Engineer: The target is a bromodomain-containing protein from Soboliphyme baturini, possibly just one domain of it, and the binder is a 92-residue minibinder.

Target sequence: MVVRPRTEFLLNVVDSLAKKDDLNVFAQPVLEQEVPGYHRIIKKPIDLAAMREKILNFECRSLVSLEQDFMLMISNCLKFNRKNPYYYKYGLRMKEEVGLFC

Starting design: MEELIEEALEEIKEVADEKIVELFAAVFKEIAKEYDGEEAEEKIKRILKVLLGMEENGQYDELDYIYRAGESKNSIEIVIAILLNYEEEDED

Predicted complex (target, then binder):
């Protein structure tokens, strides 16, 4: 017997993360046209919309999987913005506010 | 209610160490405090079924996640919320 979190519960967790993302930095995929050079630096992009899609498609079916994607998302932010103190600190704040999932 | 909790903890002892048993003693005690008897019993049985299902099915990463959540601030309420939102997956 396999037990899994309800799809609605996982979506609610993503929505909670979205509420903490005040500037919508993580809301949608980063477009290369809008941020030239992004995909040269970030090889595994992930965003909140993609996380919702993975839940709806049953590609993300656990809190462990969701946590992994969130940590990847934050890591991408910190890596790309290494020399931008404003967005680097923003990424650290997001990590801290969601640390209760870890 | 005390007998149900003791029985549930004995089942958990068969598959988990002392630290985990202590976590679920606190979880079940909190449920018994917050809910009426019949509702509390239903929730305790549901949580026990989820935990034993995870163990039986080898879902050890998820068990680890639950145990780590149990070490956090306000941990009891968080563990209850998580486990009450698990359900059996349909077999195909």
């Amino acid at each position: 017997m396999v037990v899994r979190p309800r799809t609605e519960f996982l979506l609610n967790v993503v929505d909670s993360l979205a509420k903490k993302d005040d500037l919508n930095v993580f809301a949608q995929p980063v477009l290369e046209q809008e941020v030239p050079g992004y995909h040269r630096i970030i090889k595994k992009p992930i965003d909140l919309a993609a996380m919702r899609e993975k839940i709806l498609n049953f590609e993300c079916r656990s809190l462990v999987s969701l946590e992994q994607d969130f940590m990847l998302m934050i890591s991408n932010c910190l890596k790309f913005n290494r020399k931008n103190p404003y967005y680097y600190k923003y990424g650290l704040r997001m990590k801290e506010e969601v640390g209760l999932f870890c | 209610m005390e007998e149900l909790i003791e029985e549930a903890l004995e089942e958990i002892k068969e598959v988990a160490d002392e630290k985990i048993v202590e976590l679920f003693a606190a979880v079940f005690k909190e449920i018994a405090k917050e809910y009426d008897g019949e509702e509390a019993e239903e929730k305790i049985k549901r949580i026990l079924k989820v935990l034993l299902g995870m163990e039986e099915n080898g879902q050890y990463d998820e068990l680890d996640y639950i145990y780590r959540a149990g070490e956090s601030k306000n941990s009891i309420e968080i563990v209850i919320a998580i486990l009450l939102n698990y359900e059996e997956e349909d077999e195909d």

Where does the binder sit?

Analyst: Its strand pairs with the target's N-terminal strand, around Val2 to Pro5, while its helices cover target Phe9, Leu63, Val64 and Glu67. Every structure and outcome here is computed, with none measured in an assay.

Engineer: Would you keep the E89D variant or drop it?

Analyst: Either way; predicted binding hardly shifts, so the starting design remains the working design. On the binder's strand, the shorter Asp89 does what Glu89 does: it pairs backbones with target Val2, touches Val2 and Arg4, and forms a salt bridge with target Arg61. Binder Glu91 also reaches Arg61, to no evident benefit.

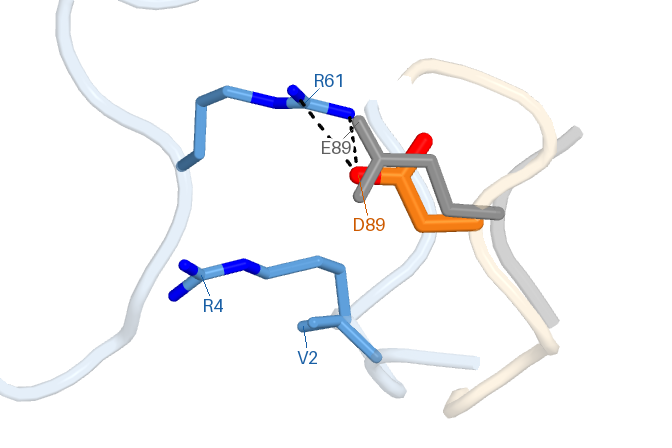
E89D beside target Val2, Arg4 and Arg61, with the old side chain gray, the new one orange and target residues blue. Throughout, dashed lines are the polar contacts of just the one model drawn; only those that persist from model to model count as bonds in the text.

Engineer: How does Y65F look for binding?

Analyst: Promising: predicted binding improves, and this becomes the working design. Tyr65, on the binder's fourth helix, lies against target Leu63, Val64 and Glu67. Phe65 keeps those contacts and adds target Phe101. This largely nonpolar patch probably prefers a ring with no hydroxyl to bury.

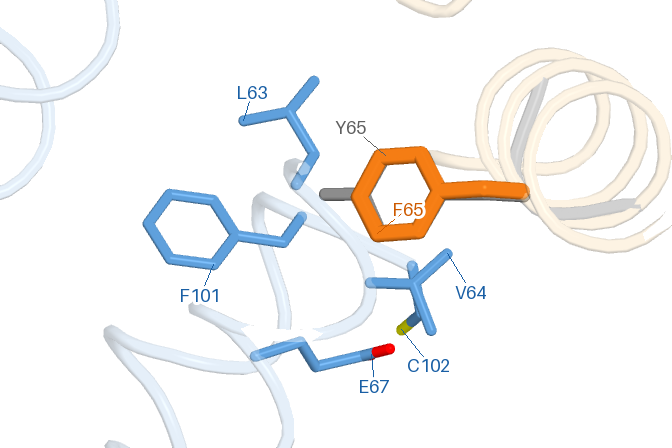
Y65F with target Leu63, Val64, Glu67 and Phe101.

Engineer: Does F65N/R68W weaken the interaction with the target?

Analyst: Yes, it weakens the modelled interaction, so neither edit stays. Small, polar Asn65 holds only target Val64. On the same binder helix, Trp68 gives up arginine's salt bridge with target Glu67 and finds no stable partner. Either loss could be responsible.

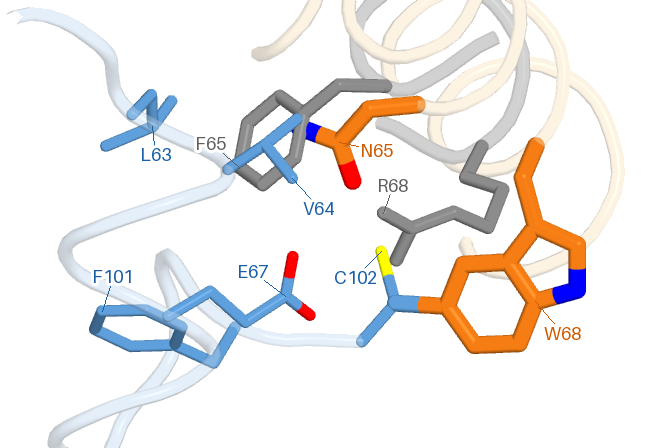
F65N/R68W with target Leu63, Val64, Glu67 and Phe101.

Engineer: Would you keep or drop F65V?

Analyst: Drop it; predicted binding suffers badly. The binder can no longer be placed reliably on the target. Valine is nonpolar, but probably too short to span target Leu63 to Phe101 as the ring does, and its branching near the backbone suits helices poorly.

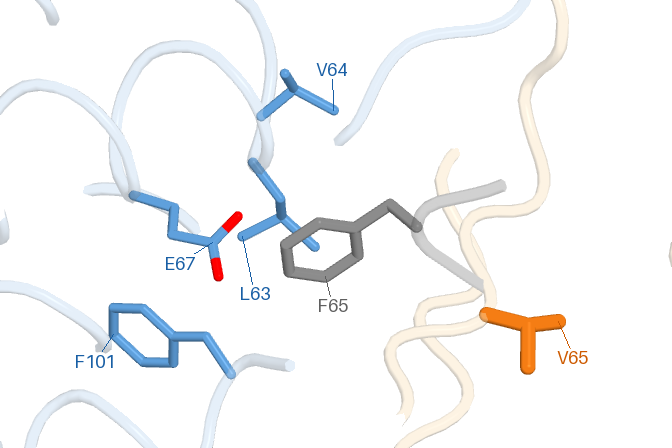
F65V overlaid on the earlier design's pose, with target Leu63, Val64, Glu67 and Phe101.

Engineer: How does D61I look?

Analyst: Very poor; computed binding deteriorates sharply, and Asp61 stays. That residue, on the binder's fourth helix, only grazes target Val64, yet the isoleucine variant has no dependable bound arrangement. So light a contact doesn't explain the loss, though a bulkier side chain may not fit.

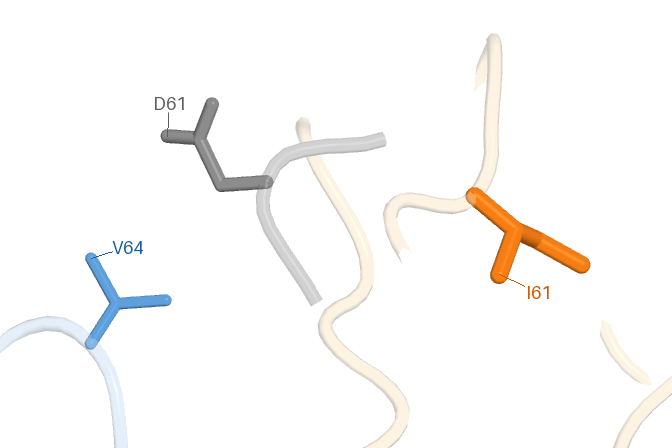
D61I overlaid on the earlier design's pose, beside target Val64.

Engineer: Does D61E weaken the interaction?

Analyst: Yes, severely in the prediction, so it is dropped. Again the binder's placement is uncertain. Glutamate keeps aspartate's charge and adds only a methylene, which suggests that room near target Val64 matters more than charge.

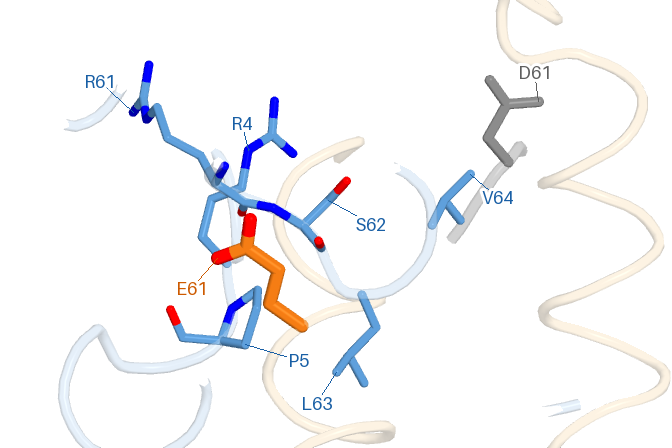
D61E overlaid on the earlier design's pose, with target Arg4, Pro5 and Arg61 through Val64.

Engineer: Would you keep the E88V variant or drop it?

Analyst: Keep it; predicted binding improves, making it the working design. On the binder's strand, Glu88 touches target Met1, while Val88 meets both Met1 and Val3. Valine favors strands and plausibly suits these nonpolar neighbors better than a charge does. The gain comes despite lost salt bridges from binder Glu62 to target Arg4 and from binder Glu89 to target Arg61.

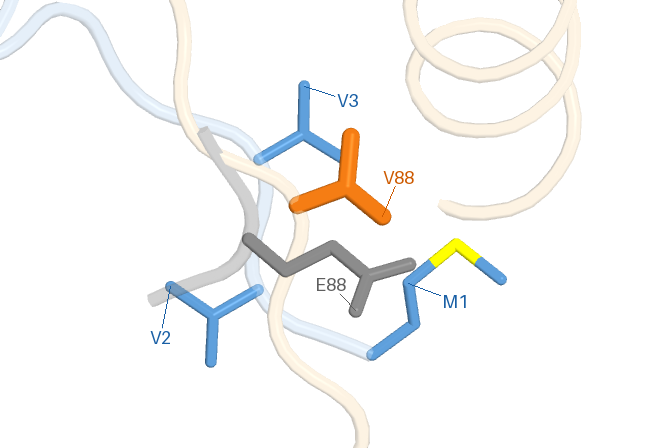
E88V with target Met1, Val2 and Val3.

Engineer: How does N85R look for binding?

Analyst: Very poor; predicted binding falls steeply, and Asn85 stays. At the end of the binder's fifth helix, Asn85 pairs backbones with target Arg6, makes a further hydrogen bond to it, and rests against target Phe9. With arginine, no credible complex emerges. A long, positive side chain may be hard to accommodate along this arginine-rich stretch of the target.

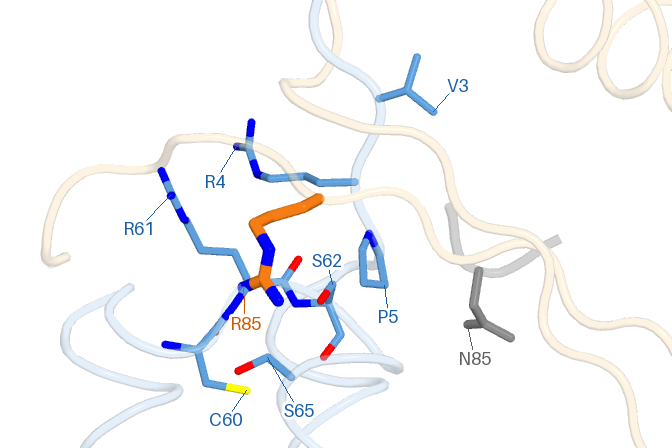
N85R overlaid on the earlier design's pose, with target Val3, Arg4, Pro5, Arg61 and Ser62.

Engineer: Does E62D/I82S weaken the interaction?

Analyst: Yes, the computed interaction weakens, so both are dropped. On the binder's fourth helix, Glu62 lies against target Ser62, whereas Asp62 only brushes Ser62 and Val64. On the fifth, Ile82 covers target Leu63, whereas Ser82 merely skims Leu63 and Phe9. Binder Asn85 also loses a hydrogen bond to target Arg6. New contacts nearby, including binder Tyr86 on target Leu63, apparently don't compensate. Both side chains shrink, so neither can be singled out.

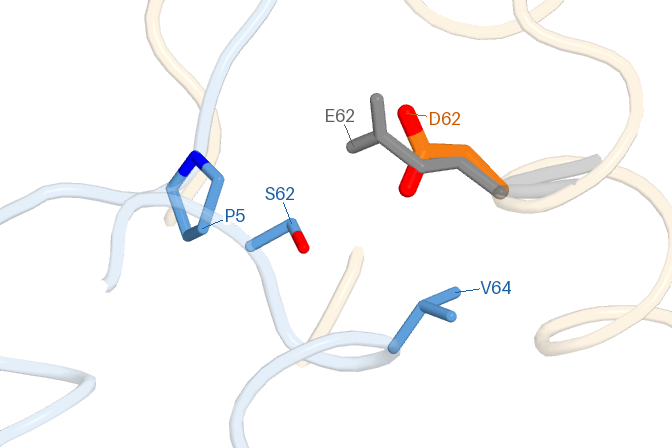
E62D with target Pro5, Ser62 and Val64.

Engineer: Keep or drop E62N/I82L?

Analyst: Drop it; predicted binding suffers greatly. Binder Asn62 makes only glancing contact with target Ser62 and Val64, and binder Leu82 settles on target Phe9 instead of Leu63. Isoleucine's shape may matter beyond its greasiness, but the edits come together, and the contacts don't fully explain so large a loss.

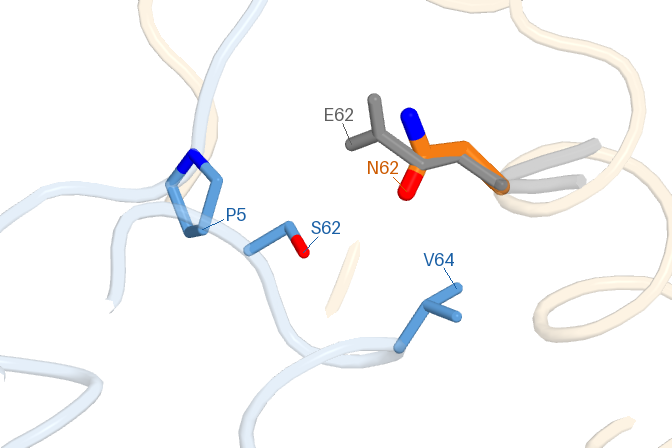
E62N with target Pro5, Ser62 and Val64.

Engineer: How does E62Q look?

Analyst: Unremarkable, with predicted binding about unchanged, so Glu62 stays. Binder Gln62 sits against target Ser62 just as glutamate does, and binder Leu84 gains a backbone hydrogen bond to target Arg6. The charge at position 62 seems dispensable. Length may count, though the shorter residues appear only in paired edits.

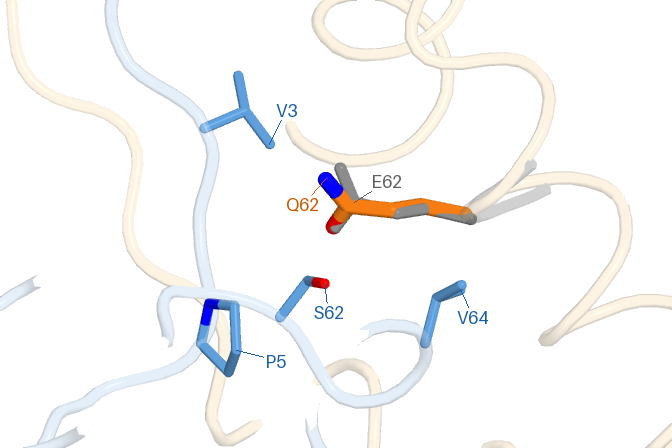
E62Q with target Val3, Pro5, Ser62 and Val64.

Engineer: Does D61G/A81F weaken the interaction?

Analyst: No, the modelled interaction tightens, and both edits enter the working design. On the binder's fifth helix, Ala81 scarcely reaches target Phe9, while Phe81 packs against it, ring to ring. Binder Asp61, by now resting on target Val64, becomes a glycine that just grazes it. Binder Leu84 gains a backbone hydrogen bond to target Arg6, and binder Glu87 a salt bridge with target Arg4. Added aromatic packing and relief of crowding are both plausible, but no variant separates them.

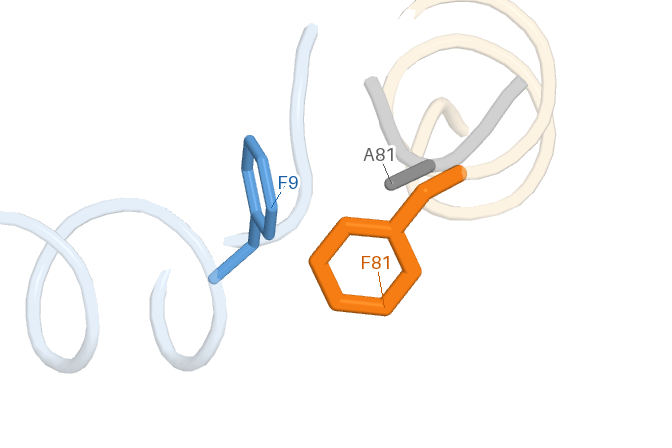
A81F beside target Phe9.

Engineer: Would you keep or drop E87K?

Analyst: Either way; predicted binding barely moves, and Glu87 stays. On the binder's strand, Lys87 replaces the salt bridge to target Arg4 with a close approach of like charges. It still pairs backbones with Arg4 and lies along Arg4 and Arg6, so those contacts may matter more than the charge.

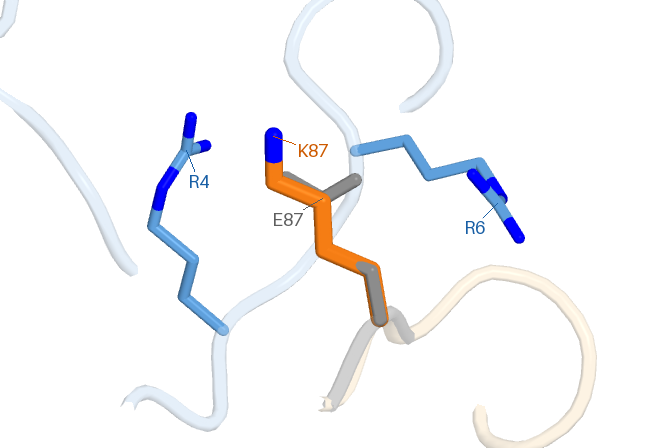
E87K with target Arg4 and Arg6.

Engineer: How does E91D look for binding?

Analyst: Unremarkable; computed binding is much the same, and the working design stands. In the binder's tail, Asp91 keeps glutamate's contact with target Met1 and adds a hydrogen bond to its backbone. Between chain ends that are probably mobile and exposed to water, such a bond may be worth little.

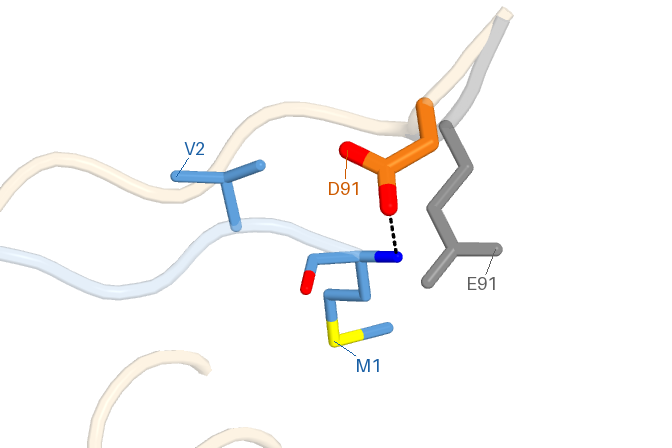
E91D with target Met1 and Val2.

Engineer: Does F65M weaken the interaction?

Analyst: Yes, it weakens the predicted interaction, so Phe65 stays. Binder Met65 keeps target Leu63 and Val64 but loses Glu67 and Phe101. Binder Glu62 also shifts from target Ser62 to Val64, and binder Glu87 loses its salt bridge with target Arg4. A flexible chain seems to cover this patch less well than a broad ring.

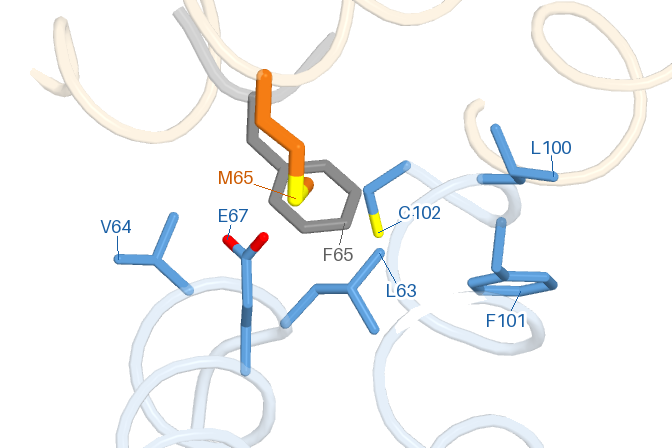
F65M with target Leu63, Val64, Glu67, Leu100 and Phe101.

Engineer: Would you keep the E87R variant or drop it?

Analyst: Drop it; predicted binding suffers. Binder Arg87 keeps the backbone pairing with target Arg4 and the contact with Arg6, but loses both the salt bridge and the packing against Arg4. Binder Glu56 newly touches target Met1 without making up for it. Since lysine is tolerated, charge alone is an unlikely cause; the lost packing fits better.

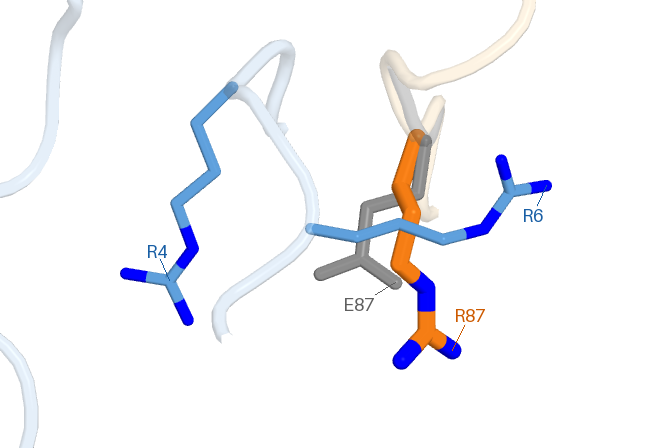
E87R with target Arg4 and Arg6.

Engineer: Which design comes out best overall?

Analyst: The one carrying D61G/Y65F/A81F/E88V. It is predicted to bind far better than the starting design, with a confidently modelled interface.

Final design: MEELIEEALEEIKEVADEKIVELFAAVFKEIAKEYDGEEAEEKIKRILKVLLGMEENGQYGELDFIYRAGESKNSIEIVIFILLNYEVEDED

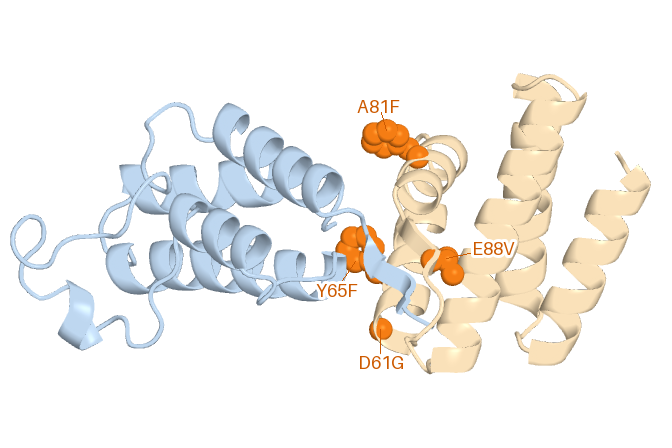
The whole final complex, with the target pale blue, the binder pale orange and side chains that differ from the start as orange spheres.

Engineer: What does this target want from a binder?

Analyst: The predictions favor backbone pairing along its N-terminal strand, with nonpolar packing alongside. Binder Asn85, Glu87 and Glu89 pair with target Arg6, Arg4 and Val2, while binder Tyr86 covers target Val3 to Pro5. Binder position 88 does better with valine than glutamate against target Met1 and Val3.

At binder position 65, they favor phenylalanine across target Leu63, Val64, Glu67 and Phe101. Phenylalanine at 81, against target Phe9, and glycine at 61 are favored as a pair. Binder Ile82 on target Leu63 and Leu100, and binder Arg68 opposite target Glu67, seem worth retaining, though neither is changed alone.

Several charged positions on the binder are forgiving: 62 accepts glutamine, 87 lysine, and 89 and 91 aspartate. The predictions argue against valine or methionine at 65, residues larger than aspartate at 61, arginine at 85 or 87, and the paired replacements at 62 and 82 or at 65 and 68. Overall, close fit appears to count for more than added salt bridges.